Fitting a Nanobody to a Mixed Acidic and Aromatic Site on Peptidase C15

A surface that places carboxylates beside aromatic rings poses a chemical problem. Charged groups need polar partners to repay the water they lose on binding, while rings favor close nonpolar contact, and a binder must supply both within a small area. Peptidase C15 from Cyanophyceae presents such a site to the nanobody considered here. All the structures and binding effects described are computed, so however reasonable they seem, they remain predictions without measurement.

Target sequence: MPKTLLLTSFQTWMPHQRSNASDDLLLEIGQQNPSPSWHVLRQLPVDFELAPQKAIAHVTQLQPDVVVCCGMAESRSRLSVESRAITESEILHSTLDLQRLTAELNYTEISDDAGRFVCNALYYAMLKHLRSHQPQSHGLFVHVPILTDENRGAIVADFRVILQRLTA

Starting nanobody sequence: QVQLVESGGGLVQAEGSLRLSCLVSGDDIDMYSLGWYRQAPGKQREFVARILLDGNILYADSVRGRFTISKDNSKKTLYLQMGSLQPEDTAVYYCRLIGFSSYWGQGTQVTVSS

The two are predicted to dock like this:
């Protein structure tokens, strides 16, 4: 049985941004023969409280096997699969085997630092929610670099492999 | 350490105006969502207004059109301009920073007499 995925992206939040790379990536995936088991919640608000609230409401309603939250990382050149999220007092780790998930992907890396902004806050809230209320489900955060003509194909290909591995 | 100090409260007649200020020390405010909340005697603390990270502003229905939230990043100050005040607006008003860590001020009393 293929697993059900929920994919999320963020909206823009700065005036200079024409789009958010996480949302651009989800649009590309939707145009390239996506699995019917991949559900999307696009353009989450960039807010420490509203983003987790909206994402968790959808996760509660859909009951996916995996939720993959995506956010933009302007300073990175590869996909970053985040191993953990933090608060001032607590660290929560992904329950997925990230080494196996990312094996042999050339444009993907595992990161131990999701930052201290809305991306990390969403990831932490999601991991905490799943641990407490949906312990059979897994959460993942993927940071997406700005997509250029040079990297778009490779980044989309790697992300598609990640989704296929999560769906199997 | 981050500290929030509210000021500008006091006693005012119905239909009057007050301007609250919240001075932040210990961090810049530009990467926080910023809010005002209030707590009337015997009631739970309730949302009043918030500036989101993208600059969008939210108001509680009970204050929309009468209150204006604003900020000055260079002065590290959050403001609440309150107009057309009614006795029901009587409460302790708190400012709040919402970010990686969240912080509350100690509150300032606003009392609106009829």
């Amino acid at each position: 049985m293929p697993k059900t995925l929920l994919l999320t992206s963020f909206q823009t939040w700065m005036p200079h941004q024409r789009s958010n790379a996480s949302d651009d990536l989800l649009l590309e995936i939707g145009q390239q023969n996506p699995s019917p088991s991949w559900h999307v919640l696009r353009q989450l608000p960039v807010d420490f409280e509203l983003a987790p609230q909206k994402a968790i409401a959808h996760v509660t309603q859909l009951q996916p096997d995996v939720v993959v939250c995506c956010g933009m990382a302007e300073s990175r050149s590869r996909l970053s699969v985040e191993s953990r999220a933090i608060t001032e007092s607590e660290i929560l780790h992904s329950t997925l085997d990230l080494q196996r998930l990312t094996a042999e992907l050339n444009y993907t890396e595992i990161s131990d630092d999701a930052g201290r902004f809305v991306c990390n806050a969403l990831y932490y809230a999601m991991l905490k929610h799943l641990r407490s209320h949906q312990p059979q489900s897994h959460g993942l955060f993927v940071h997406v670099p700005i997509l250029t003509d040079e990297n778009r194909g490779a980044i989309v290909a790697d992300f598609r492999v990640i989704l296929q591995r999560l769906t199997a | 350490q981050v500290q929030l100090v509210e000021s500008g409260g006091g006693l005012v007649q119905a239909e009057g105006s007050l301007r609250l200020s919240c001075l932040v020390s210990g961090d810049d405010i530009d990467m926080y969502s910023l809010g005002w909340y209030r707590q009337a005697p015997g009631k739970q603390r309730e949302f009043v207004a918030r500036i989101l990270l993208d600059g969008n502003i939210l108001y509680a229905d009970s204050v929309r059109g009468r209150f204006t939230i604003s900020k000055d990043n260079s002065k590290k100050t959050l403001y609440l301009q309150m107009g057309s005040l009614q006795p029901e607006d009587t409460a302790v008003y708190y400012c709040r920073l919402i970010g990686f860590s969240s912080y509350w001020g100690q509150g300032t009393q606003v009392t609106v007499s009829s």

Residues are numbered sequentially along each chain, without an antibody numbering scheme. In the starting model, binder R50 in CDR2 forms salt bridges with target D47 and E49, and binder R96 in CDR3 also pairs with E49. Binder M31, L53 and D54 meet a patch that includes target W13 and F117, while binder F100 lies against target I86, T87, E88 and R116. Each step modifies the current lead, the best design so far, and is judged against it.

The first step combines L52N and D54M in CDR2, and predicted binding deteriorates relative to the starting design. Binder L52 rests against target D47 and L50; asparagine adds a hydrogen bond to D47 but no longer reaches L50. Methionine at 54 touches target W13, as the aspartate does. The new hydrogen bond may be poor payment for the lost nonpolar contact, although the two replacements cannot be separated here. Neither is kept.

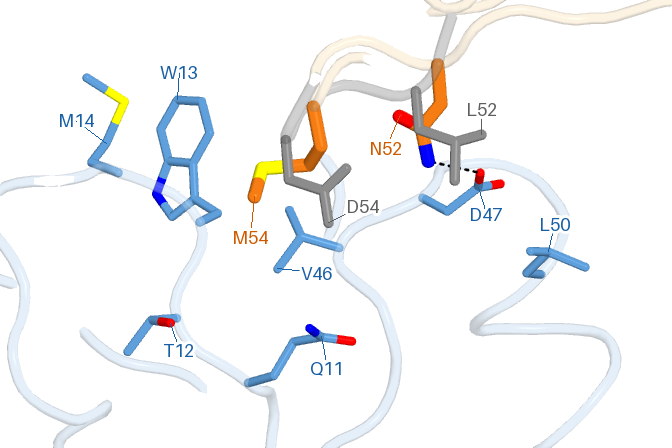
Binder replacements L52N and D54M near target W13, D47 and L50, with old side chains in gray, new ones in orange and target residues in blue. Each close-up shows one of several predicted models, with close polar atoms joined by dashes; the description keeps to bonds found in a majority of the models.

For the variant carrying I98M and F100W in CDR3, the computed strength of binding shrinks sharply. In the lead, binder I98 lies against target E49, and F100 covers the stretch from target I86 to E88, along with R116. The variant has no reliable bound structure, so its contacts cannot say whether the flexible methionine, the larger ring or the pair is responsible. The starting design remains the lead.

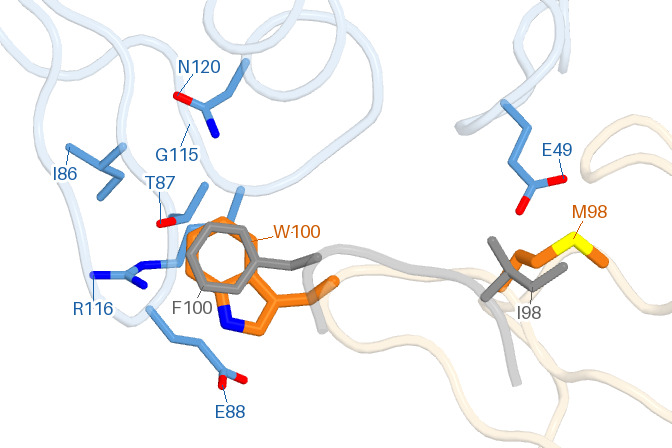
Binder replacements I98M and F100W with target E49, I86, T87, E88 and R116.

Set against the current lead, L53I in CDR2 is predicted to bind better. Leucine touches target V46, F48 and F117; isoleucine retains F48 and F117, and the neighboring binder D54 gains a hydrogen bond to target Q11. Isoleucine is just as nonpolar but branches closer to the backbone, which may seat the loop more favorably against the rings. L53I is carried forward.

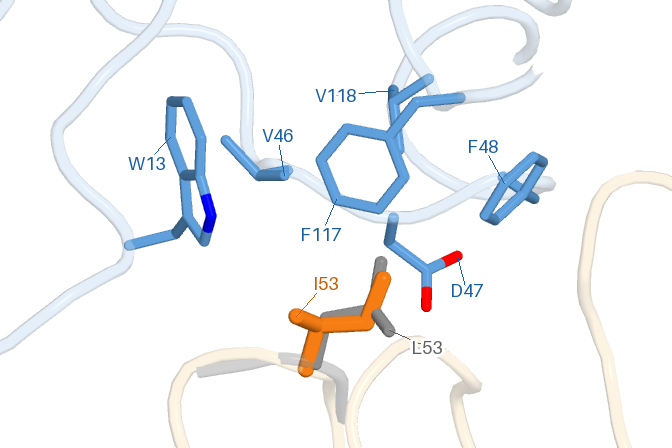
Binder replacement L53I among target W13, V46, F48 and F117.

If L52N alone is introduced into this new lead, binding is expected to weaken greatly. The asparagine again touches target D47 and loses target L50, this time without a hydrogen bond, while binder I53 picks up target W13. A polar amide probably serves less well than leucine where it is partly shielded from water. L52 stays.

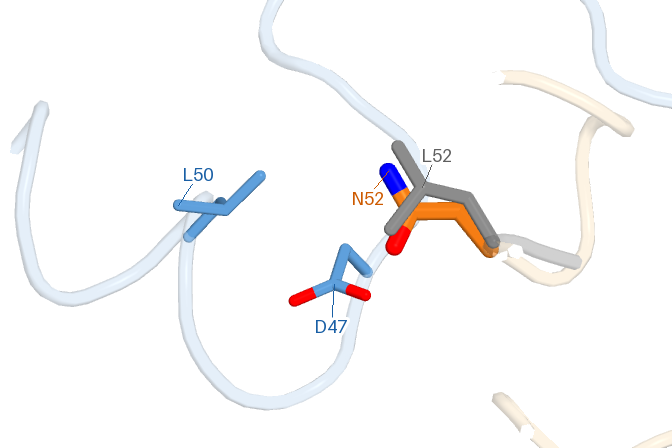
Binder replacement L52N beside target D47 and L50.

The next step is S102T in CDR3, and modelled binding persists essentially unchanged. Neither serine nor threonine makes a lasting contact with the target, so the added methyl group appears to have little to act on. The lead keeps its serine.

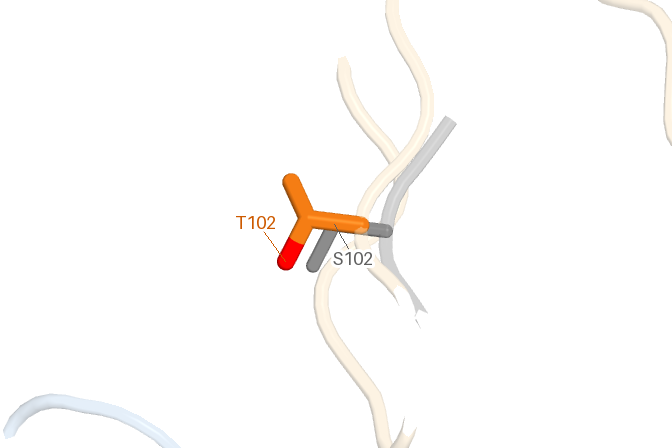
Binder replacement S102T, with no target residue near enough to be shown.

For the R96K variant, the predicted strength of binding grows. Both side chains form a salt bridge from CDR3 to target E49, so the contacts alone do not explain the gain. Lysine's compact charged tip may be easier to accommodate at a carboxylate that binder R50 also engages. R96K joins L53I in the lead.

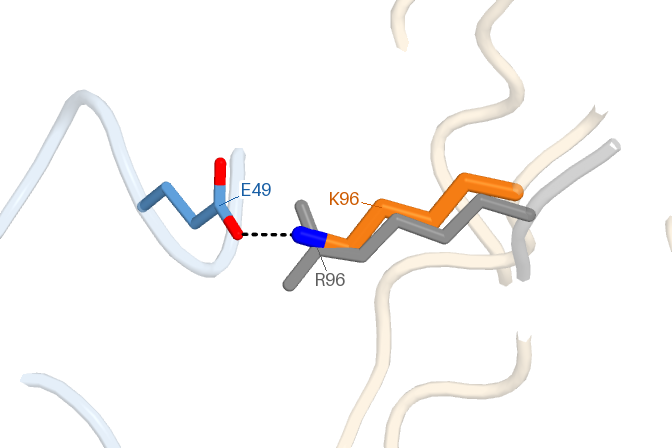
Binder replacement R96K next to target E49.

Compared with that lead, F100W on its own is computed to be about equivalent. Tryptophan keeps target I86, T87 and R116, gives up E88, and extends to F48 and N120. The larger ring fits, but a wider footprint brings no evident benefit, and it is not adopted at this step. Its tolerance here casts suspicion on I98M in the earlier pair, though the lead has changed since then.

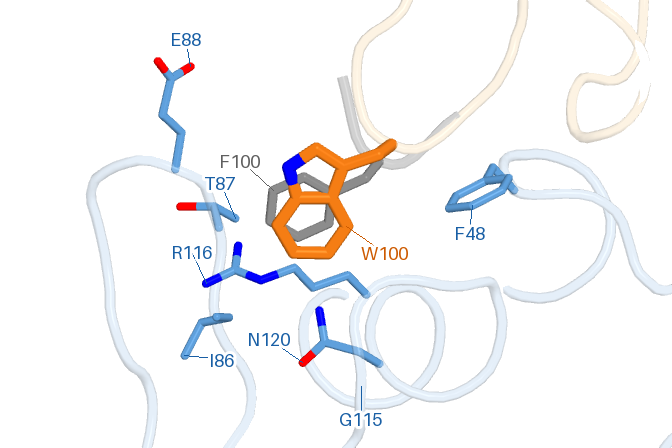
Binder replacement F100W among target F48, I86, T87, E88, R116 and N120.

If D54S and F100W are introduced together, binding is predicted to improve. Serine at 54 stays against target W13 but lacks the aspartate's hydrogen bond to Q11, and tryptophan at 100 lies on target F48, I86, T87 and R116. Since F100W alone makes little difference to the same lead, the gain seems to require D54S, either by itself or in concert with the tryptophan. Removing a negative charge beside a ring, on an already acidic site, could outweigh the lost hydrogen bond. Both replacements enter the lead.

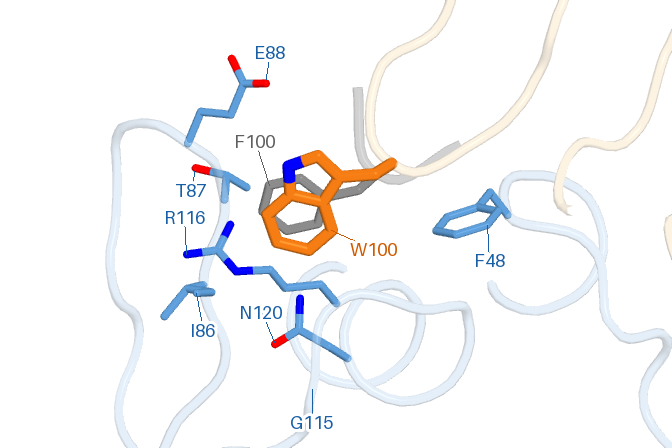
The F100W replacement of this pair, with target F48, I86, T87, E88 and R116.

With S101A in CDR3, predicted binding stays level with the current lead. Alanine cannot make the serine's hydrogen bond to target E88 and loses steady contact, but binder W100 now forms a hydrogen bond to that glutamate. One donor may simply be standing in for another. S101 is retained.

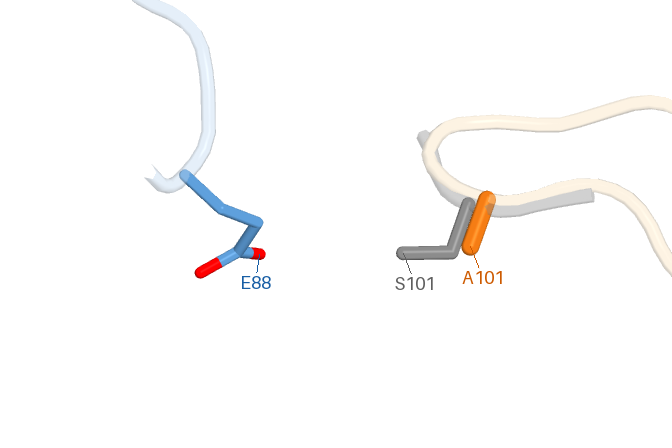
Binder replacement S101A beside target E88.

For the S54Y variant, the modelled strength of binding falls steeply. Serine sits against target W13, whereas the tyrosine variant cannot be placed on the target with confidence. A ring might seem a natural partner for tryptophan, but there may be too little room for one so bulky and rigid. The lead keeps S54.

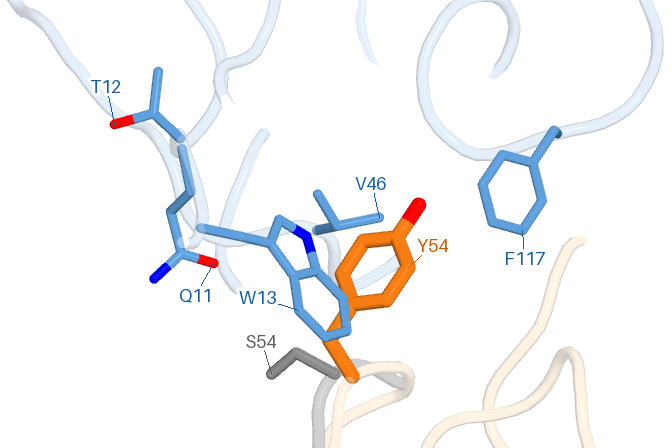
Binder replacement S54Y near target Q11, W13 and F117.

Measured only against the model of the lead, the CDR3 pair G99A and S102K is predicted to be worse. Alanine, like glycine, just grazes target F48, and lysine loses the faint contact that S102 now has with target E49. Binder W100 meanwhile leaves target I86 and R116 for A121 and Y124. This suggests a shifted loop, which either replacement could cause. Both are dropped.

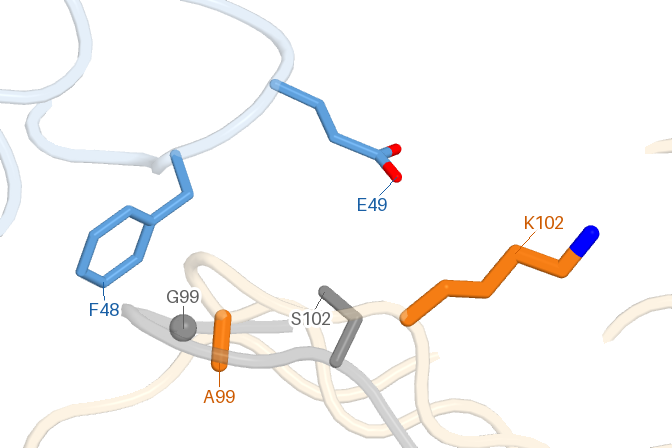
Binder replacements G99A and S102K with target F48 and E49.

If K96F is introduced, binding is expected to become much weaker. The salt bridge to target E49 disappears, and phenylalanine finds no lasting contact in its place. Further away, binder R50 loses target L50, and binder I53 loses target W13 and V46. The charge at 96 thus appears to help position the wider interface, and lysine stays.

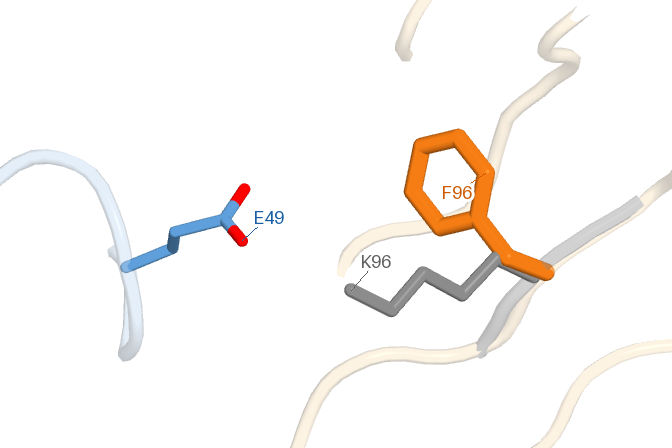
Binder replacement K96F near target E49.

The next replacement is R50L, and computed binding deteriorates severely relative to the lead. Arginine bridges target D47 and E49 and lies along target L50; leucine only brushes D47 and L50, and binder I53 loses target V46. A short, neutral side chain presumably leaves the carboxylates poorly compensated. Binder R50 is kept.

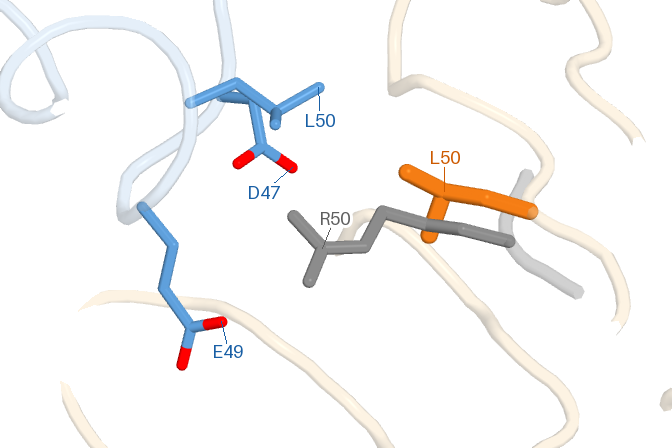
Binder replacement R50L facing target D47, E49 and L50.

For the I53T variant, the predicted strength of binding drops substantially. In the current lead, isoleucine nestles against target W13, V46 and F117, while the threonine variant yields no dependable arrangement. Threonine shares the branching of isoleucine but is smaller and carries a hydroxyl, so this patch probably needs nonpolar volume as well as shape. I53 remains.

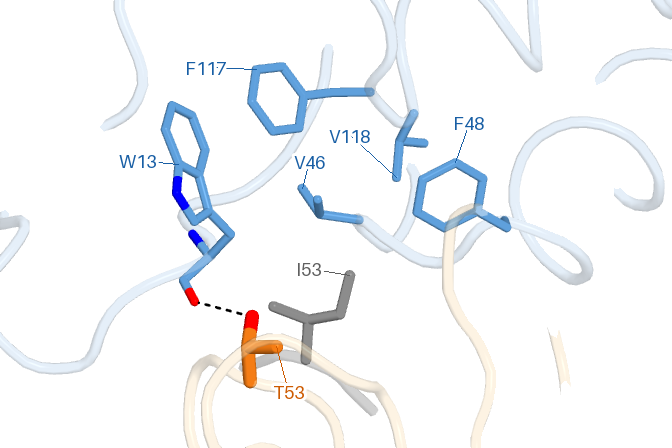
Binder replacement I53T among target W13, V46, F48 and F117.

Set against the lead, L52R is computed to be far worse. Leucine lies against target D47, which might seem to invite a positive charge, yet the model cannot settle on a bound position for the variant. Binder R50 already pairs with that aspartate, and another arginine may crowd or repel it. As with asparagine, the lead is better served by leucine.

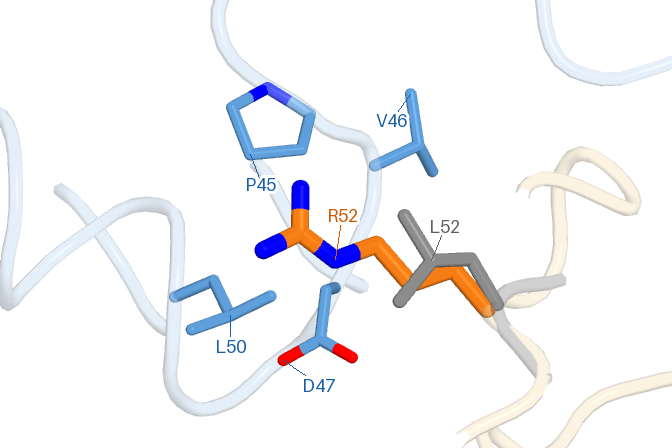
The L52R variant laid onto the lead's bound position, near target V46, D47 and L50.

If G99I is introduced, binding is predicted to weaken markedly. Isoleucine makes only the glancing contact with target F48 that glycine does. Binder Y32 now touches F48, and binder W100 loses target R116 and meets A121 and Y124, much as in the variant containing G99A. The recurrence suggests that a side chain at 99 disturbs the loop that presents the tryptophan. Glycine is retained.

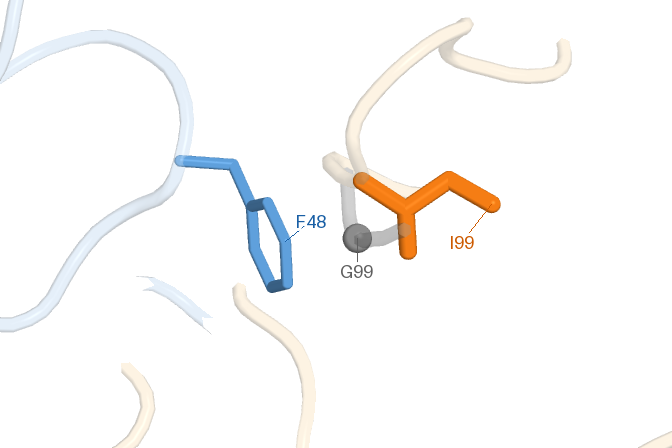
Binder replacement G99I beside target F48.

The best design overall carries L53I, D54S, R96K and F100W. It is predicted to bind far better than the starting nanobody, and its interface is modelled with confidence.

Final nanobody sequence: QVQLVESGGGLVQAEGSLRLSCLVSGDDIDMYSLGWYRQAPGKQREFVARILISGNILYADSVRGRFTISKDNSKKTLYLQMGSLQPEDTAVYYCKLIGWSSYWGQGTQVTVSS

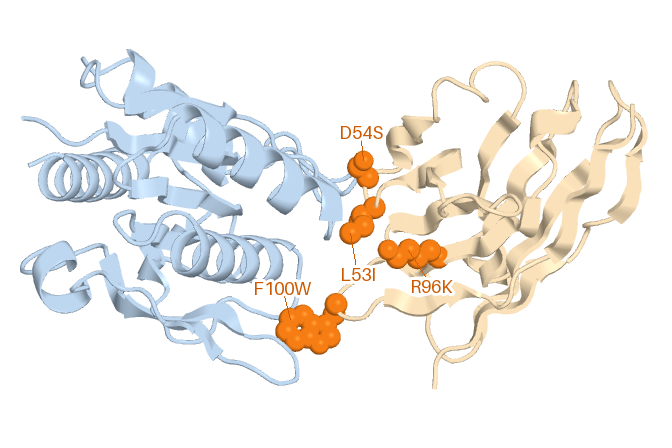
The final complex, with the target in pale blue, the binder in pale orange and the side chains that differ from the start as orange spheres.

The predictions favor a binder that meets target D47 and E49 with well-placed positive charges: arginine at 50 and lysine at 96, accompanied by a hydrogen bond from binder S33 to D47. Around these they favor nonpolar side chains, with leucine at 52 and isoleucine at 53, the latter against target W13, V46 and F117. Small, neutral serine suits 54, at least alongside W100. An aromatic ring at 100 covers target I86, T87 and R116, apparently helped by glycine at 99, and isoleucine is the safer choice at 98. Positions 101 and 102 tolerate the conservative replacements tried. The changes to avoid, on these predictions, are removing the charge at 50 or 96, placing polar or charged groups at 52, making 53 smaller and polar, and adding a large ring at 54 or bulk at 99.